Researcher: The target is a cytochrome c domain-containing protein from Campylobacterales: MMRFLLTCNVFLFLSFTPLLSEDFISKMEYAKMLYSNPRGIGCNKCHGEKAEGAIISKYISRGKEVTLSAPAITSVSKERFSQALTSQHKVMPTYFLTWQEIDSLYYYVSSEVKK

The starting design is a 63-residue minibinder: SIDEKIRAMEEIERESSLFSKIHVREILKILRAMKKDGMADEPANPRMHDIADSMIAQYRQAQ

Structure prediction before any mutation:
């Protein structure tokens, strides 16, 4: 009885360790790479390298100066972030992303304020 | 040049399925306004040039 309990504990430790290590190291690196290359225009091209927001363009339309900006996205809710990526926009591209990829992007932008 | 970017973006609008036509048309409208107003080299506009260049590069890579 004691030998089976010891074997079961060792098996559980072995199964747990690889998942924890892989998630920590690869998650942030993957998220950062996806932010720059989401199979389309990089999010960084408009929103900045740290998702801080940026002015994209200034031009004149109908006699008025127009400033086109991409907002900071470090403090948006996950729901609004996901909605923005799945909705059609005039300037912001529509991407072909999985829900897992959207979660990774949200992880990146919500983490950058803390760095 | 901005003229070359506009021509390339017009080709992308006609030929590409990589980008939404609504998005490409809006980018074209902005580029044309920048050219018309002499603001192509305005210091605040380098990011729009980078966006257009990125789209052109991705389109050409897909050819």
């Amino acid at each position: 009885m004691m030998r089976f309990l010891l074997t079961c504990n060792v098996f559980l430790f072995l199964s747990f360790t690889p998942l924890l290590s892989e998630d920590f190291i690869s998650k942030m690196e993957y998220a950062k790479m996806l932010y720059s290359n989401p199979r389309g225009i990089g999010c960084n091209k408009c929103h900045g390298e740290k998702a801080e927001g940026a002015i994209i363009s200034k031009y004149i339309s109908r006699g008025k100066e127009v400033t086109l900006s991409a907002p900071a996205i470090t403090s948006v809710s996950k729901e609004r972030f996901s909605q923005a990526l799945t909705s059609q926009h005039k300037v912001m591209p529509t991407y072909f992303l999985t829900w897992q990829e959207i979660d990774s992007l949200y992880y990146y932008v919500s983490s950058e304020v803390k760095k | 040049s901005i003229d070359e970017k506009i021509r390339a973006m017009e080709e992308i609008e006609r030929e590409s399925s990589l980008f939404s036509k609504i998005h490409v048309r809006e980018i074209l409208k902005i580029l044309r306004a920048m050219k018309k107003d002499g603001m192509a080299d305005e210091p605040a506009n380098p990011r729009m040039h980078d966006i257009a260049d990125s789209m052109i590069a991705q389109y050409r890579q897909a050819q």

Where do they meet?

Modeller: The binder's second and third helices and the loop between them cover the target's A54–S61 strand, its G40–C46 stretch and its Q88–P93 loop. All structures and binding effects here are computed estimates that experiments would have to confirm.

Researcher: Take S to F at position 20, D to E at 37 and R to L at 47.

Modeller: Binder S20 grazes target Q88, and D37 hydrogen-bonds to target I60's backbone. R47 bonds to the backbone of target N44 and K45 and rests against K45, C46, A54 and I56. The variant comes out far behind in the prediction, with no reliable placement. Leucine cannot make arginine's side-chain bonds, a possible cause, though the replacements are not separated.

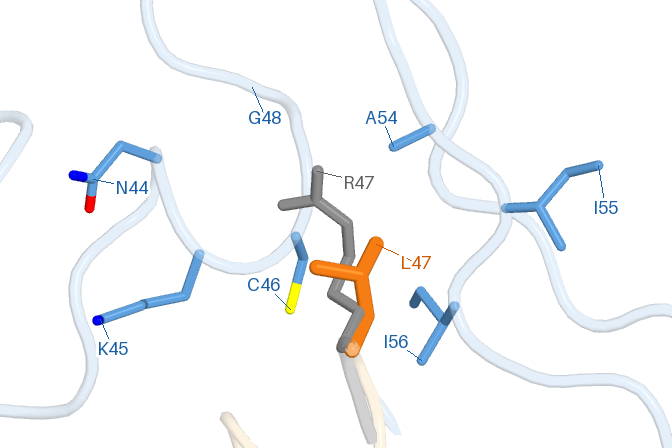
R to L at binder position 47 near target N44, K45, C46 and I56, with the old side chain gray, the new one orange and target residues blue. The close-ups each come from a single predicted structure, whose polar contacts are dashed; a bond that most other predictions lack is treated as absent in the text.

Researcher: What about Q to D at position 58?

Modeller: Binder Q58 lies against target G40 and hydrogen-bonds to its backbone. This variant comes out behind. Aspartate hardly reaches G40, and binder R47 loses its bond to target N44, despite small gains elsewhere. The side chain may be too short, or its charge unwelcome.

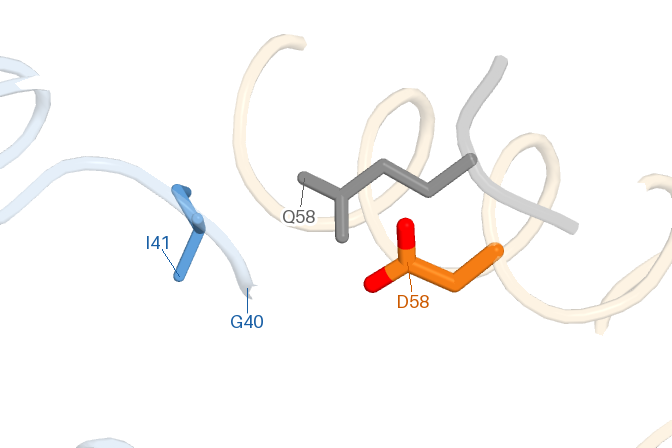
Q to D at binder position 58, beside target G40 and I41.

Researcher: And D to E at position 37 alone?

Modeller: Binder D37 touches target I60 and bonds to its backbone. The prediction is about level, so the parent sequence stays. Glutamate keeps the contact without the bond, suggesting that the bond is dispensable and that this replacement alone does not explain the first variant.

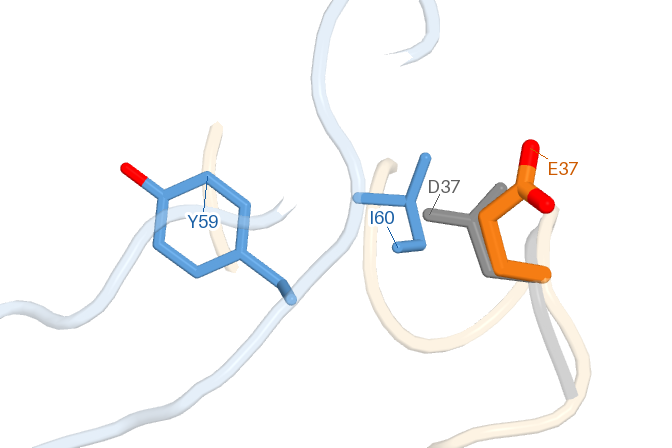
D to E at binder position 37, near target Y59 and I60.

Researcher: How does H to F at position 23 fare?

Modeller: Binder H23, in the second helix, sits on target V91 and P93 and hydrogen-bonds to V91's backbone. The variant comes out ahead and becomes the parent sequence. Phenylalanine gives up the bond, keeps both contacts and reaches target I41, as does binder I51. This hydrophobic patch probably suits a nonpolar ring.

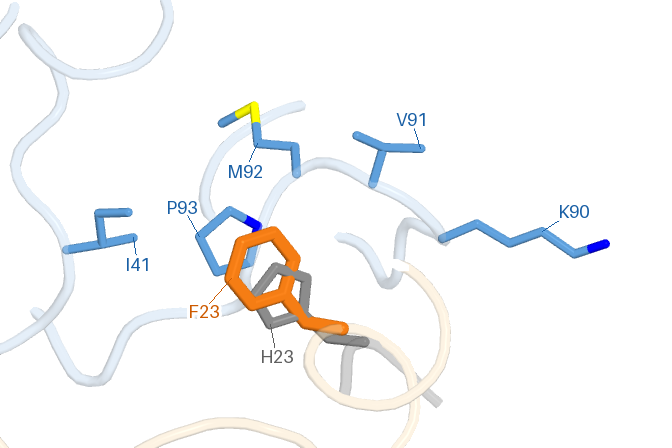
H to F at binder position 23, among target I41, V91 and P93.

Researcher: What does M to L at position 34 do?

Modeller: Binder M34, on the same helix, only brushes target S57, K58 and Y59. Leucine comes out ahead in the prediction and is carried forward. It settles against Y59, perhaps because a branched, less flexible side chain fits that ring more snugly.

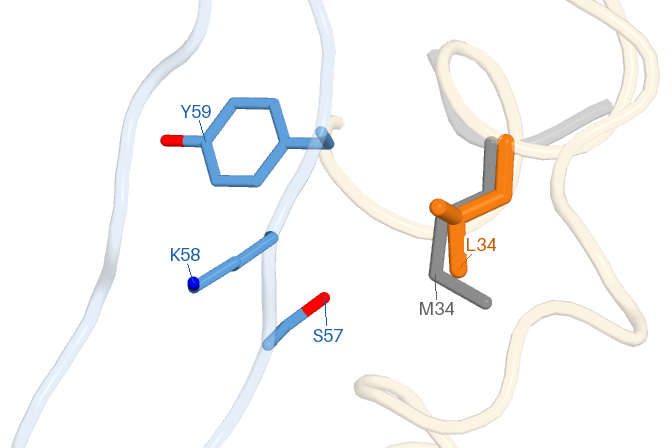
M to L at binder position 34, by target S57, K58 and Y59.

Researcher: Consider I to S at position 22, F to M at 23 and I to Y at 51.

Modeller: Binder I22 contacts target Q88 and K90, F23 covers V91 and P93, and I51 meets I41, K45 and C46. The result is roughly even, and nothing is kept. Serine loses steady contact, while methionine holds the patch. Tyrosine trades target K45 for P93 and a bond to V91's backbone. Gains and losses may cancel.

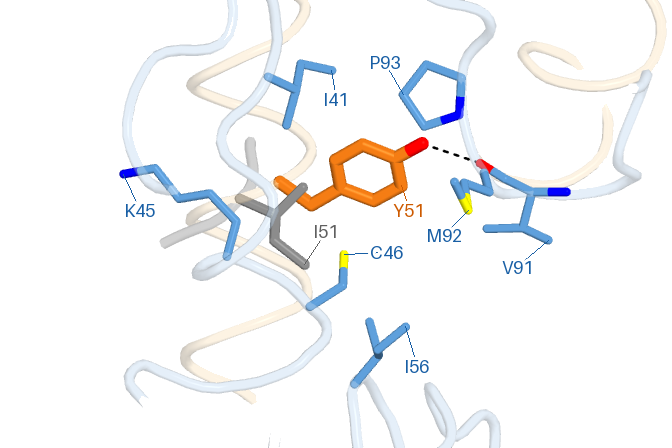
I to Y at binder position 51, amid target I41, C46, V91 and P93.

Researcher: Suppose those positions take I to Y at 22, F to Y at 23 and I to V at 51.

Modeller: The old residues again cover the target's Q88–P93 loop, I41, K45 and C46. This combination falls behind in the prediction. Both tyrosines keep their predecessors' contacts, and Y23 adds target I41 and M92, but valine retains only I41. Lost packing at 51 or a partly buried hydroxyl at 23 could be responsible.

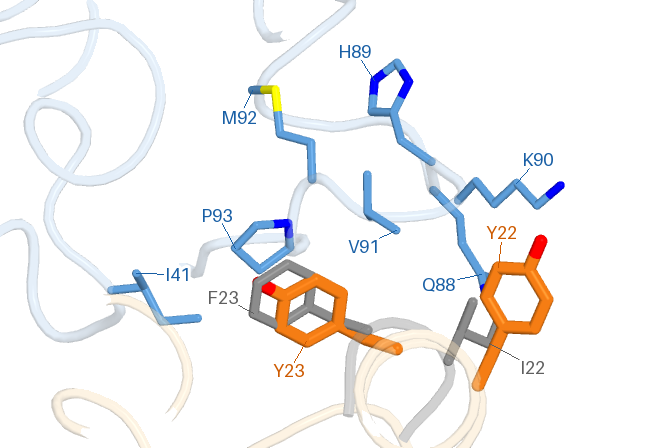
F to Y at binder position 23 and I to Y at 22, against target I41 and Q88–P93.

Researcher: What about L to R at position 18, I to V at 22 and I to Q at 30?

Modeller: Binder L18 has no lasting contact, I22 touches target Q88 and K90, and I30 leans on target Y59. The variant comes out behind. Arginine stays uninvolved and valine keeps only K90. Glutamine bonds to target S57 and touches L68 but leaves Y59, so losing nonpolar cover on that ring may contribute.

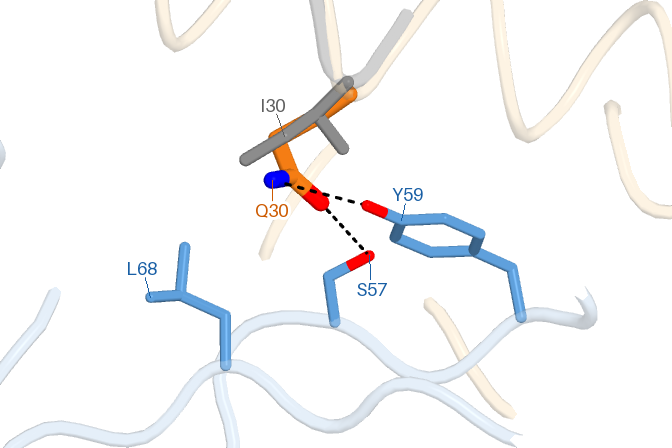
I to Q at binder position 30, near target S57, Y59 and L68.

Researcher: Take A to P at position 33, D to V at 37 and N to Q at 45.

Modeller: Binder A33 rests on target Y59 and D37 on I60, while the loop's N45 hydrogen-bonds to target S57 and the backbone of K58. The prediction puts this far behind, without a dependable bound arrangement. Proline could disrupt the helix, and a longer amide could misalign the loop's bonds.

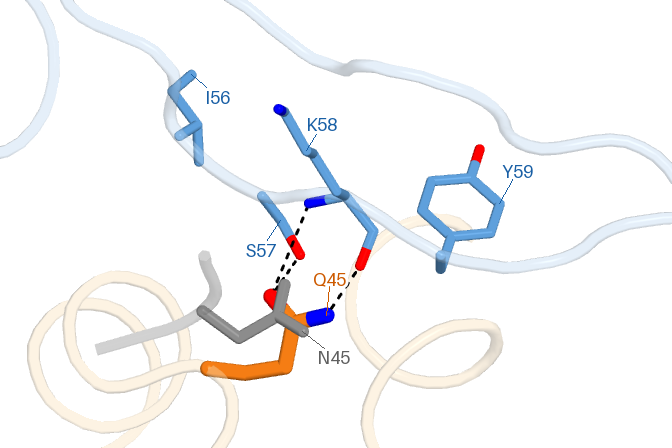
N to Q at binder position 45, alongside target I56–Y59.

Researcher: And Q to M at position 58?

Modeller: Binder Q58 still touches and bonds to target G40. Methionine comes out about level and is not adopted. It keeps the contact without the bond, so aspartate's earlier setback more likely reflects length or charge.

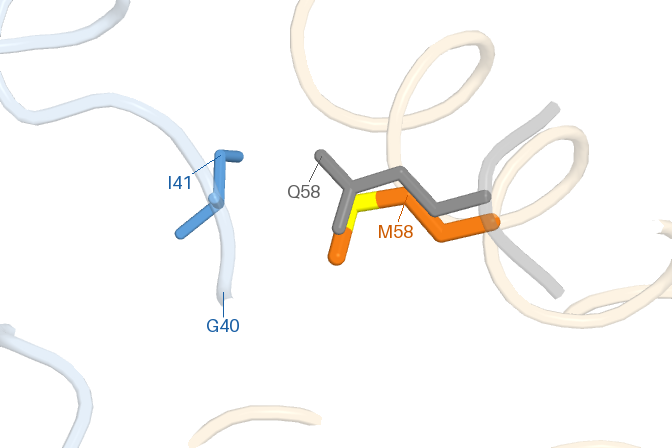
Q to M at binder position 58, next to target G40 and I41.

Researcher: How about I to E at position 22, D to S at 37 and Q to F at 58?

Modeller: These binder residues touch target Q88 and K90, I60, and G40, respectively. Together the replacements come out far behind. Glutamate keeps only K90, serine still meets I60, and phenylalanine lies on target R39 and G40 without the bond. Binder I51 loses target I41 and K45, hinting at a shifted third helix, but no single cause emerges.

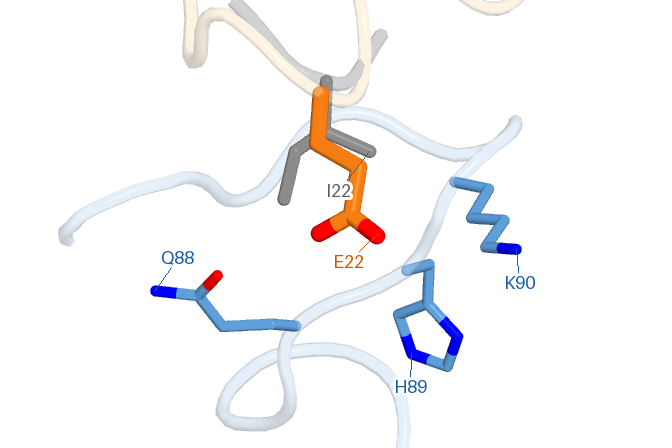
I to E at binder position 22, facing target Q88, H89 and K90.

Researcher: Consider F to L at position 23, A to W at 44 and R to W at 47.

Modeller: Binder F23 covers target V91 and P93, A44 now lacks steady contact, and R47 bonds to the backbone of target N44 and K45. This variant lands far behind in the prediction, with no trustworthy docking. The tryptophans may crowd the strand, and arginine's bonds are again removed.

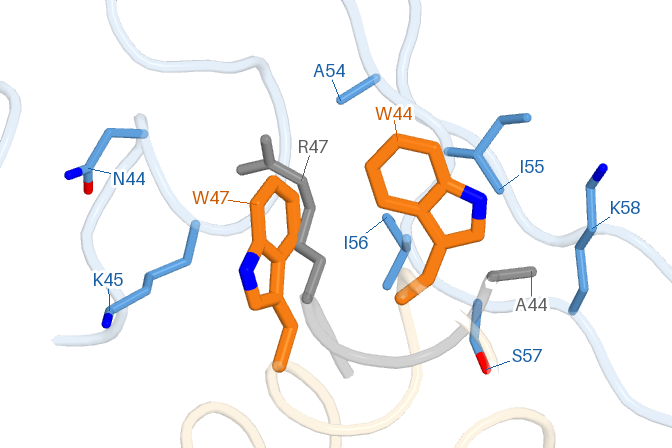
R to W at binder position 47 and A to W at 44, near target N44, K45 and A54–K58.

Researcher: What follows from D to E at position 37, E to S at 42 and A to G at 44?

Modeller: Binder D37 touches target I60, while E42 and A44 in the loop hold no steady contact. The variant comes out ahead, and all three enter the parent sequence. Glutamate stays on I60 and serine remains free, but glycine forms a backbone-to-backbone hydrogen bond with target K58. Since E37 alone was neutral earlier, the loop probably accounts for the gain, perhaps through glycine's flexibility.

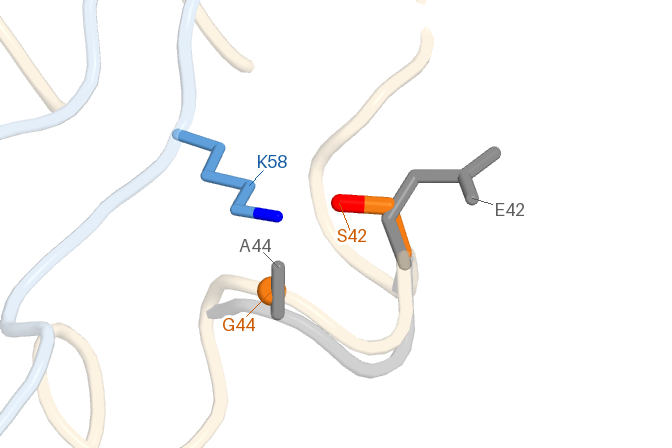
A to G at binder position 44 and E to S at 42, near target K58.

Researcher: And A to E at position 33, P to S at 46 and M to L at 48?

Modeller: Binder A33 touches target Y59 and P46 has no regular partner. M48 contacts target S57 and pairs its backbone with I56. The prediction places this ahead, and it becomes the parent sequence. Glutamate stays on Y59, serine makes no steady contact, and leucine keeps methionine's interactions while also packing against I56. Binder F19 gains target I41, although D50 loses a salt bridge to target K45. Better packing is plausible, but the credit cannot be divided.

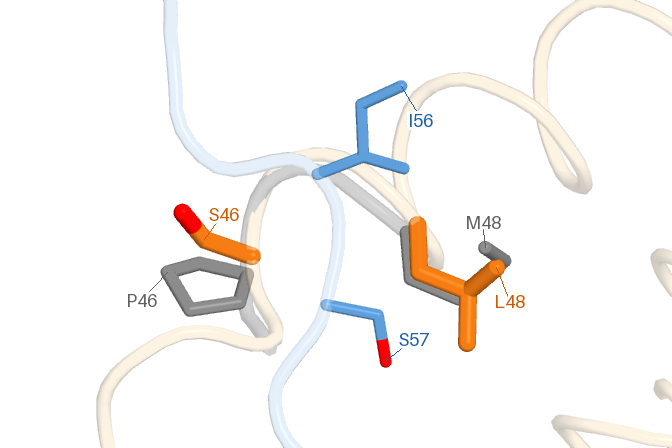
M to L at binder position 48 and P to S at 46, by target I56 and S57.

Researcher: What about E to F at position 33?

Modeller: Binder E33 lies against target Y59. Phenylalanine comes out far behind in the prediction. It spreads over target Y59, I60 and S61, while binder E37 and M39 both lose I60. The ring seems to displace its neighbours, so a wider contact need not help.

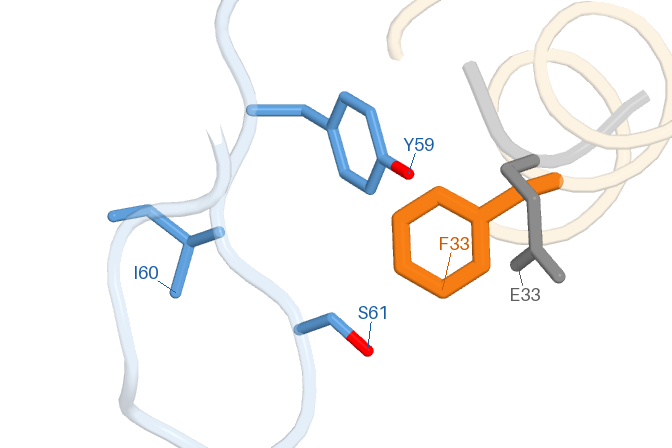
E to F at binder position 33, over target Y59, I60 and S61.

Researcher: Take L to I at position 34, E to S at 37 and G to S at 44.

Modeller: Binder L34 meets target Y59, E37 meets I60, and G44 bonds to K58's backbone. The outcome is essentially unchanged, so the parent sequence stands. Isoleucine and S37 preserve their contacts, and S44 touches K58 without the bond. Either that bond matters little or new packing, such as binder M39 on target Y59, compensates.

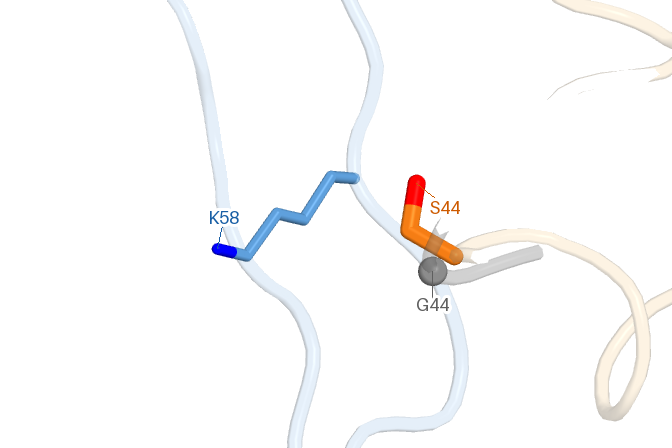
G to S at binder position 44, beside target K58.

Researcher: Which design is best overall?

Modeller: It carries F23, E33, L34, E37, S42, G44, S46 and L48, and comes out far ahead of the start, with a confidently predicted interface: SIDEKIRAMEEIERESSLFSKIFVREILKILRELKKEGMADSPGNSRLHDIADSMIAQYRQAQ

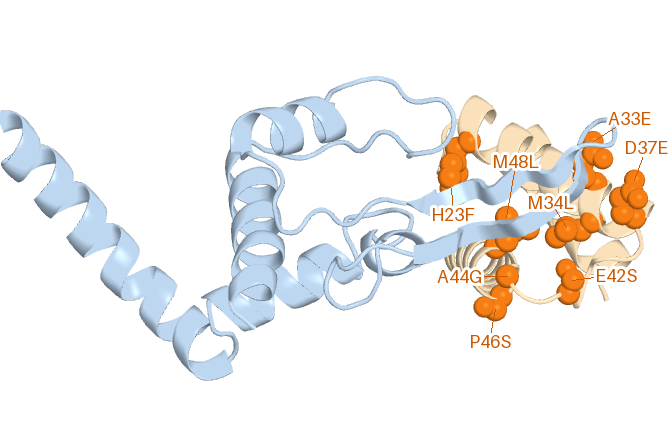
The final complex, with the target pale blue, the binder pale orange and side chains that differ from the start as orange spheres.

Researcher: What does this target want from a binder?

Modeller: The predictions favor nonpolar packing around a set of backbone hydrogen bonds. The clearest gains are phenylalanine at binder position 23, on target V91 and P93, and leucine at 34, joining binder I30 on target Y59. Binder I51 and M55 cover target C46 and I41.

Along the target's strand, the favored design has a small residue at 44, asparagine at 45 bonding to S57 and K58, and leucine at 48 against I56. Binder R47 bonds to the backbone of target N44 and K45. Variants replacing binder N45 or R47 fall far behind, though always with other replacements present.

Position 37 appears tolerant, and 58 accepts glutamine or methionine. The predictions argue against aspartate at 58 and phenylalanine at 33 and, less directly, against proline in the second helix, a polar residue at 30 or tryptophan beside the strand.